# Side-chain requirements at a nanobody interface with a carrier domain

A surface of helices and loops poses a mixed chemical problem. A binder must cover its nonpolar side chains without crowding them, while offering partners to the charges and backbone groups that would otherwise be satisfied by water. Here the surface belonged to a carrier domain-containing protein from Streptomycetaceae, possibly represented by a single domain, and the binder was a 125-residue nanobody.

Target sequence: MSDVITTLRPLVARVAQRTPDDLTADTRFAGLGSWGSLAAMRLLAAVEQSYGVQLDLRSYMKLETVGELADEIGRRLAAPTAHAG

Starting nanobody: EVQLLESGGGEVQPGGSLRLSCAASGFTVSTNIMSWYRQAPGKQREWVSTILADGSTLYAESVKGRFTISRDNAKNTLYLQMSSLRAEDTAVYYCAKRGVEYDFSTDSGKDQVYWGQGTLVTVKP

The predicted pose of the binder on its target:
Amino acid sequence: MSDVITTLRPLVARVAQRTPDDLTADTRFAGLGSWGSLAAMRLLAAVEQSYGVQLDLRSYMKLETVGELADEIGRRLAAPTAHAG
Amino acid sequence: EVQLLESGGGEVQPGGSLRLSCAASGFTVSTNIMSWYRQAPGKQREWVSTILADGSTLYAESVKGRFTISRDNAKNTLYLQMSSLRAEDTAVYYCAKRGVEYDFSTDSGKDQVYWGQGTLVTVKP
């Protein structure tokens, strides 16, 4: 869990045009000045590419904090999608 | 064709060490997201560790500080160095290639998780 947030912070910072040090598990996406639907979708793409997981869009859009996203990534790593080739 | 072949499993005493290997073919390990999973008898498959394409590593809390994931680009091989082994580490260990293949013609991604056959690690009680 803490490992995921460490690797996630740079991704969120890049999308939000912030320094990773400004972000914590409690940081709310809505509190970032540049945050909107485009940023949320850019982050989703970056997460899926960086961690190799697929996130459910409806569940993803309900996440409010960086820590909640880190937890979801961890759950997806633990239970990969059944569509293995 | 993507193929993953795990090796290095065996019997070990508590506190011992083993190094698992996963020889890969059909793709380049060092530019892909690679993971180890394990499955103990009667339990669900459990995530152990992931190495990201940029080399960053992630570990499950249960193995953090005892296991180290690494890779060797020249040998196209993924490793899991296990130390301070405990009875609860007994499981079949699986190498996995993770990724999302993006199809620009449909503007959609396809989840790709390829598995090896597994290698058995037994830590005697």

All structures and binding effects described here were computed, and none was measured in the laboratory. Each mutant carried one substitution in the incumbent, the best nanobody up to that point, and was ranked against it. Residues are numbered sequentially along each chain, without an antibody numbering scheme.

## The surface around target Y51 and G52

R98→T shortened a CDR3 arginine that hydrogen-bonded to the backbone of target G52 and lay against target L77. The mutant was predicted to bind far less tightly than the incumbent. It could not be placed reliably on the target, and threonine probably lacked the reach for either interaction.

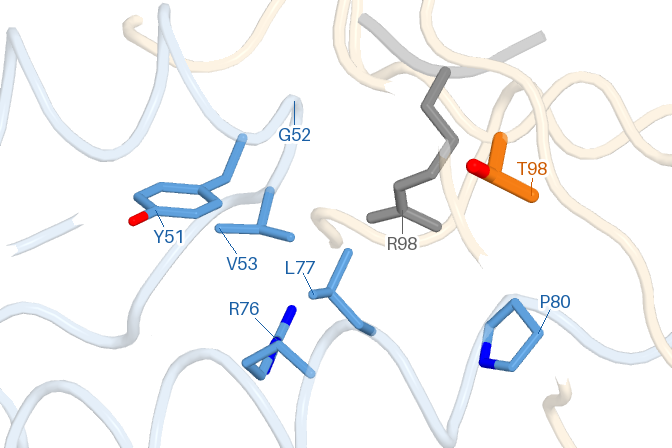
R98→T near target Y51, G52 and L77, with the old side chain in gray, the new one in orange and target residues in blue. Each close-up shows one of several predicted models, with close polar atoms joined by dashes; some don't hold up in repeat predictions, and the text doesn't count them.

L52→M altered a CDR2 leucine resting against target T7 and Y51. With methionine, the modelled binder appeared to bind much less tightly. No dependable arrangement emerged, suggesting that a flexible, unbranched chain could not reproduce the fit of leucine despite being nonpolar.

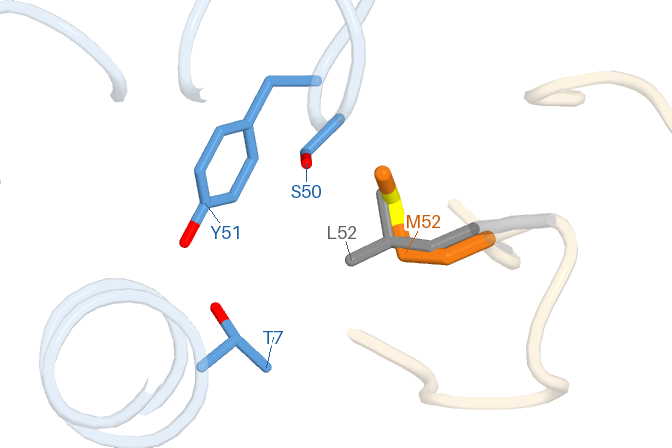
L52→M, laid onto the earlier design's pose, beside target T7, S50 and Y51.

L58→I moved the branch point of a CDR2 side chain touching target D3, V4, T7 and Y51. The predicted grip loosened sharply. The binding geometry became uncertain, and because the two residues are isomers, shape was the likely cause. The starting design remained the incumbent.

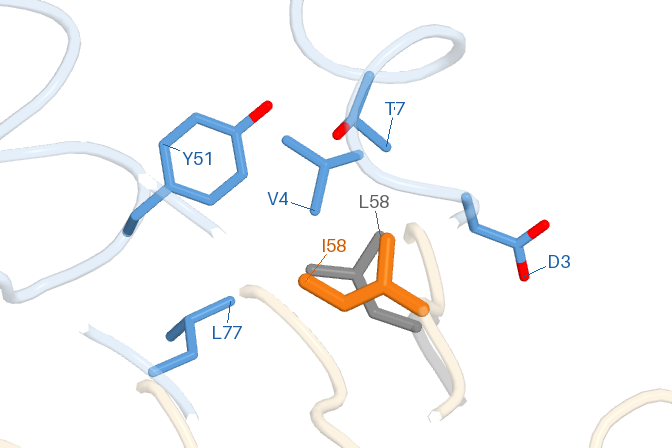
L58→I among target D3, V4, T7 and Y51.

## CDR3 and the partners of target Y51

D111→L replaced a CDR3 aspartate in contact with target Q54. This mutant was predicted to bind more tightly than the incumbent and took its place. Leucine kept the contact and added a hydrogen bond to Q54 through its own backbone. Removing a negative charge near target E48 may have helped the loop settle.

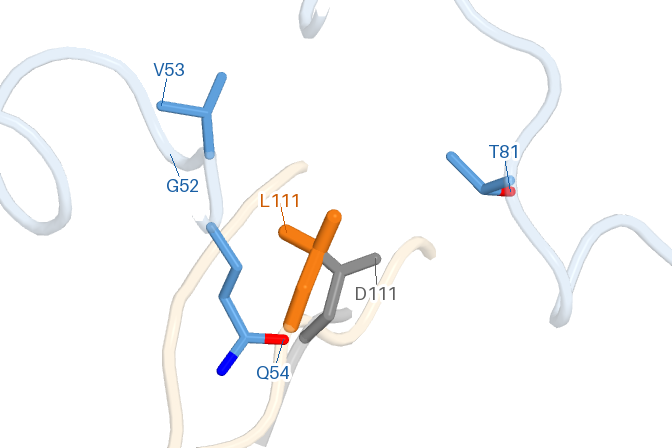
D111→L beside target G52, V53 and Q54.

I33→V trimmed a CDR1 side chain lying against target Y51. With valine, the binder appeared to bind more tightly in the model, and the substitution was carried forward alongside L111. The Y51 contact persisted, while binder R45 gained a hydrogen bond to target H83. The smaller residue may have let the nanobody seat more comfortably.

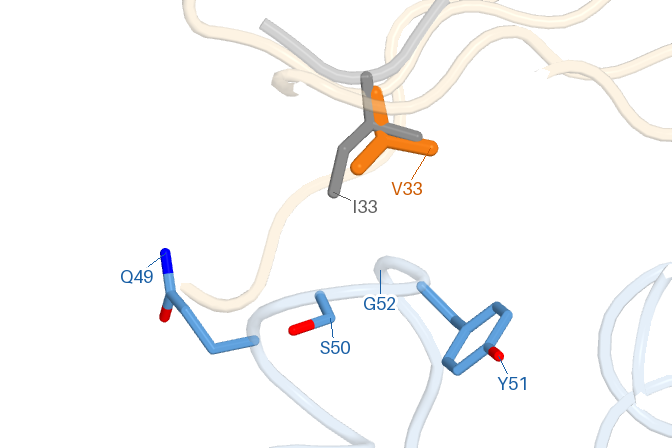
I33→V beside target S50, Y51 and G52.

L52→F introduced an aromatic ring where leucine met target T7 and Y51. The computed grip loosened greatly. As with methionine, no trustworthy placement was found. The ring may have been too bulky, and together the two results pointed to a need for the particular shape of leucine.

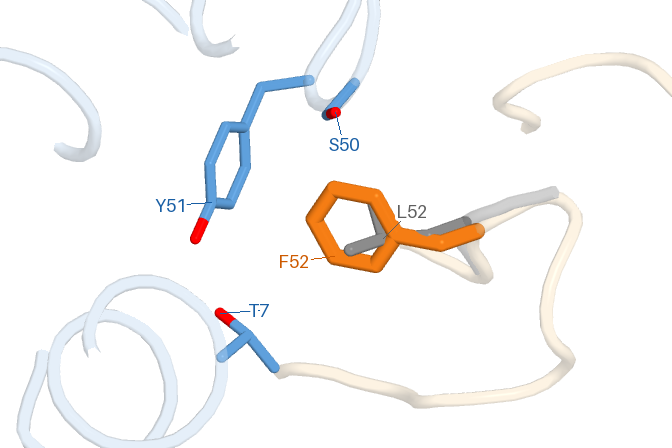
L52→F, superimposed on the earlier design's pose, near target T7, S50 and Y51.

Y114→L changed a CDR3 tyrosine that had no persistent contact with the target. The mutant was predicted to bind about as tightly as the incumbent and was not retained. Leucine likewise found no partner. The bond from binder R45 to target H83 disappeared without evident cost, which suggested that it contributed little.

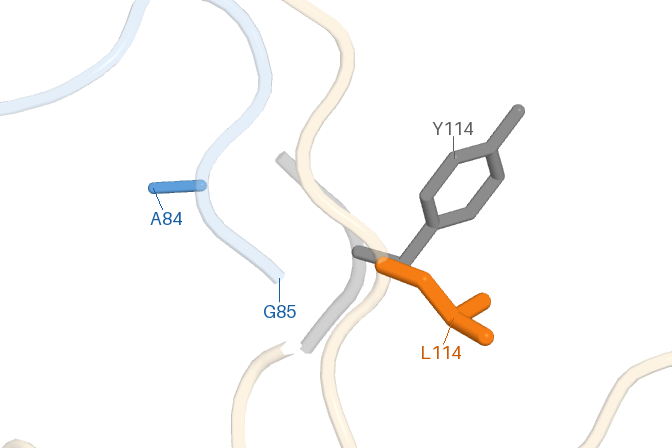
Y114→L near target A84 and G85.

L111→Y enlarged the residue that touched target Q54 and bonded to it through the binder backbone. With tyrosine, the modelled binder appeared to bind less tightly. The new residue hydrogen-bonded to target E48 and touched target E48, V53 and Q54. However, the backbone bonds from binder positions 109 and 111 to Q54 were lost, as were the contacts of binder V100 with target E48 and binder R45 with target H83. The ring probably gained its contacts by displacing the loop.

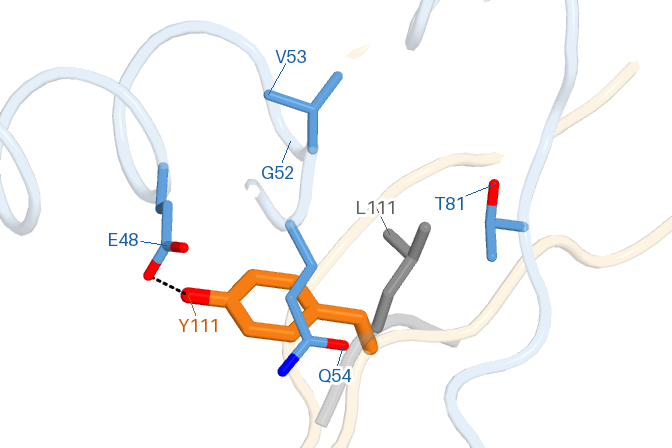
L111→Y among target E48, V53 and Q54.

V33→W placed the largest side chain where valine touched target Y51. The predicted grip loosened markedly. The complex could no longer be modelled with confidence. Since valine had also outranked isoleucine, limited room beside Y51 was the simplest inference.

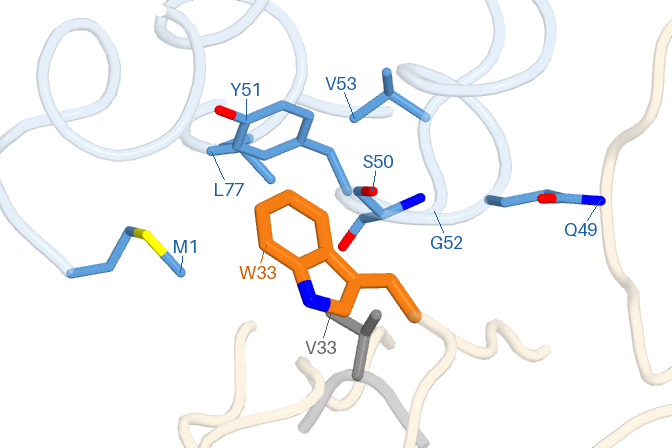
V33→W near target S50, Y51, G52 and L77.

R98→F exchanged the arginine that bonded to the backbone of target G52 and leaned on target G52 and L77. The mutant was predicted to bind far less tightly than the incumbent. Its position on the target was unresolved. Phenylalanine offers bulk but no side-chain donor, so this result and that for threonine implied a need for both reach and hydrogen bonding.

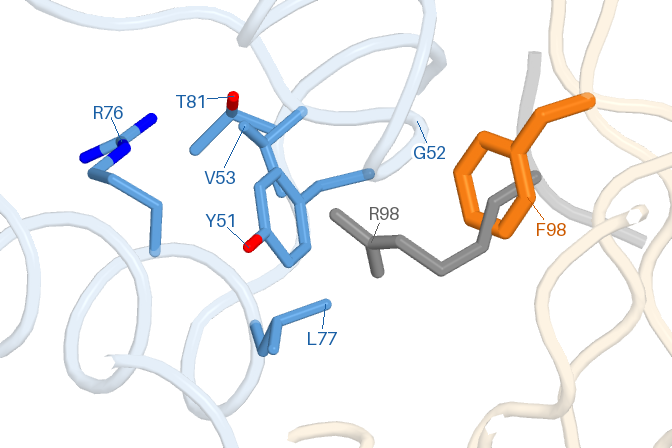
R98→F near target G52, R76 and L77.

## The CDR2 and CDR3 flanks

Y59→F removed the hydroxyl from a CDR2 residue whose backbone hydrogen-bonded to target D3. With phenylalanine, the binder appeared to bind just as tightly in the model, and tyrosine was kept. Neither the D3 bond nor that from binder R45 to target H83 persisted, so both seemed dispensable.

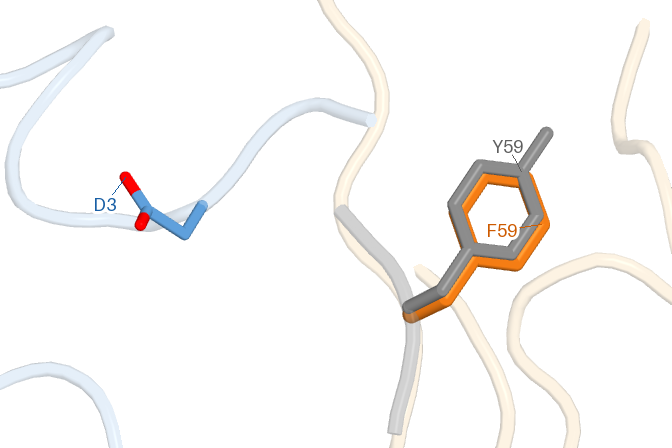
Y59→F beside target D3.

Q112→G deleted a CDR3 side chain with no lasting target partner. The computed grip loosened. Glycine only grazed target H83, and binder R45 lost its bond to that histidine. These contacts did not explain the decline, although glycine may have made the loop too flexible.

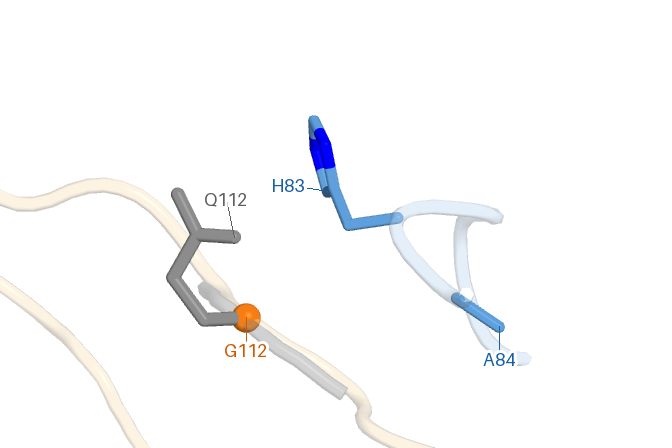
Q112→G near target H83 and A84.

T57→S removed a methyl group from a CDR2 residue in marginal contact with target D3. The mutant was predicted to bind about as tightly as the incumbent, which stayed in place. Serine made the same faint contact, suggesting that the methyl group mattered little.

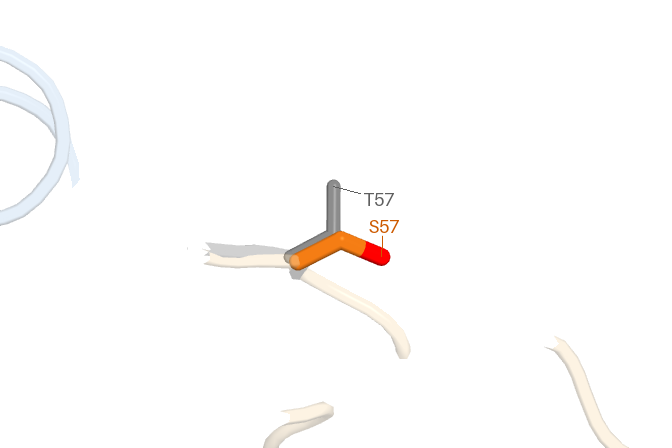
T57→S, with no target residue close enough to be drawn.

G109→D added an acidic side chain to a CDR3 position whose backbone bonded to target Q54. With aspartate, the modelled binder appeared to bind equally tightly, and the substitution was not adopted. The Q54 bond survived, though that between binder R45 and target H83 did not. An interaction made through the backbone could presumably tolerate this side chain.

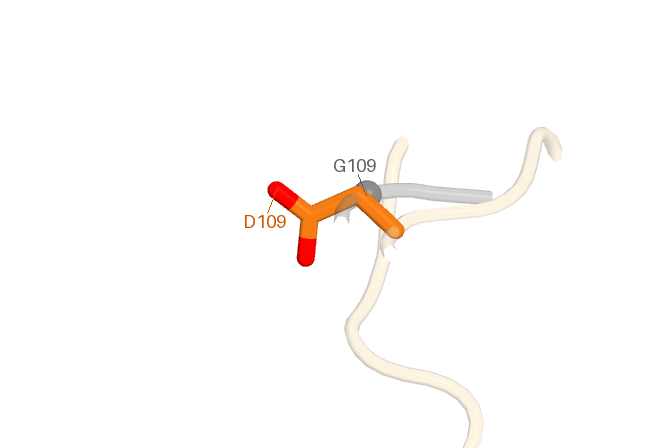
G109→D, with no target residue near enough to appear.

L58→P replaced the leucine that now lay against target D3, V4 and Y51. The predicted grip loosened severely. Proline reached only D3. Binder S56 came to rest against target T7, while binder R45 and V100 lost their contacts with target H83 and E48, respectively. Proline probably left the nonpolar patch uncovered and may also have distorted the CDR2 backbone.

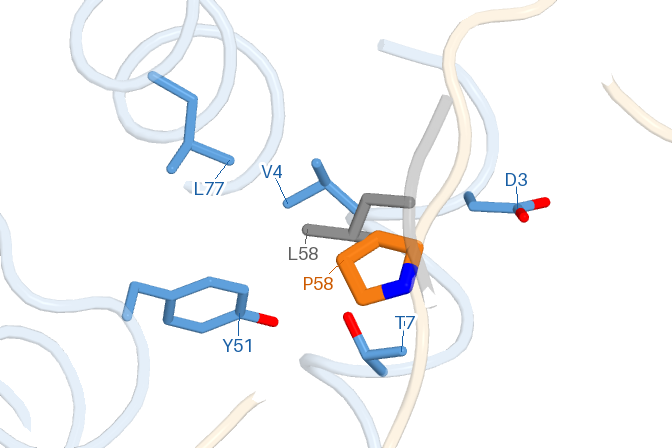
L58→P among target D3, V4, T7 and Y51.

V113→T put a hydroxyl in place of a methyl on a CDR3 residue that brushed target T81. The mutant was predicted to bind less tightly than the incumbent. Threonine held no stable contact, binder R98 parted from target L77, and binder R45 lost its bond to target H83. Valine may therefore have acted indirectly, by supporting the loop around R98.

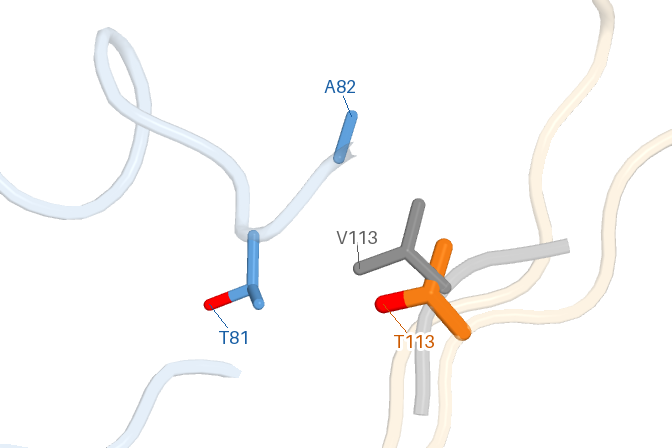
V113→T near target T81 and A82.

S108→R introduced a long, cationic side chain at a CDR3 position with no consistent target contact. With arginine, the modelled binder appeared to bind more tightly, and it became the incumbent. R108 formed a salt bridge with target E48 and a hydrogen bond to the backbone of target L55. These polar interactions apparently outweighed the loss of contact between binder V100 and target E48.

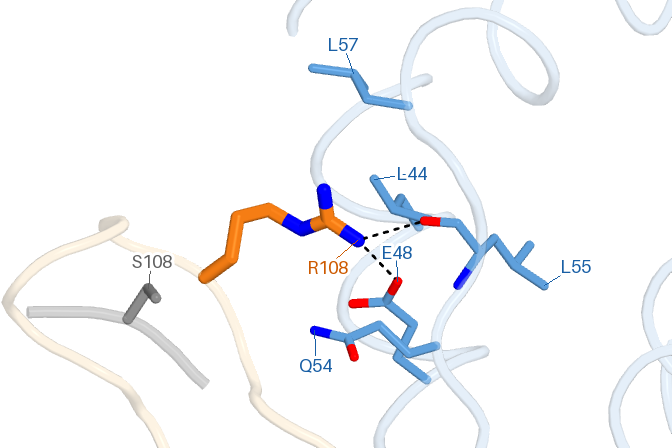
S108→R among target L44, E48, Q54 and L55.

## The assembled interface

The highest-ranked design combined I33→V, S108→R and D111→L, and was predicted to bind far more tightly than the starting nanobody, with a confidently modelled interface.

Final nanobody: EVQLLESGGGEVQPGGSLRLSCAASGFTVSTNVMSWYRQAPGKQREWVSTILADGSTLYAESVKGRFTISRDNAKNTLYLQMSSLRAEDTAVYYCAKRGVEYDFSTDRGKLQVYWGQGTLVTVKP

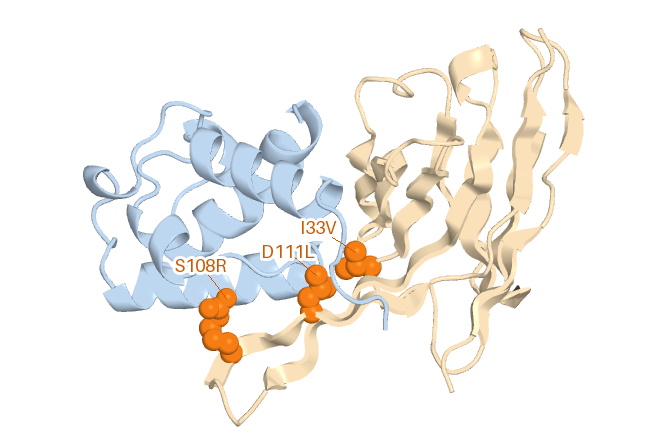
The whole final complex, with the target in pale blue, the binder in pale orange and the side chains that differ from the start as orange spheres.

The predictions favored closely fitted aliphatic side chains around target Y51: a small valine at binder position 33 and leucines at 52 and 58. They also favored arginine at binder position 98, reaching target G52 and L77, and at 108, pairing with target E48 and the backbone of target L55. Leucine was preferred to aspartate or tyrosine at binder position 111, although it showed no steady contact in the final model, where the backbone of binder G109 held target Q54.

The framework extended the interface, with binder Y37 bonding to the backbone of target L77, binder W47 covering target M1, L77 and A78, and binder K64 pairing with target D3. These positions were never varied, so their preferences remained untested. Binder residues 113 to 115 met the target's terminal A84 and G85.

Binder positions 57, 59, 109 and 114 tolerated the substitutions tried without predicted benefit. The predictions argued against enlarging or reshaping the side chains around target Y51, replacing binder R98, and placing tyrosine at 111, glycine at 112 or threonine at 113 in CDR3. Overall, they favored a snug nonpolar center together with long cationic side chains that could reach the target's exposed backbone and its acidic E48.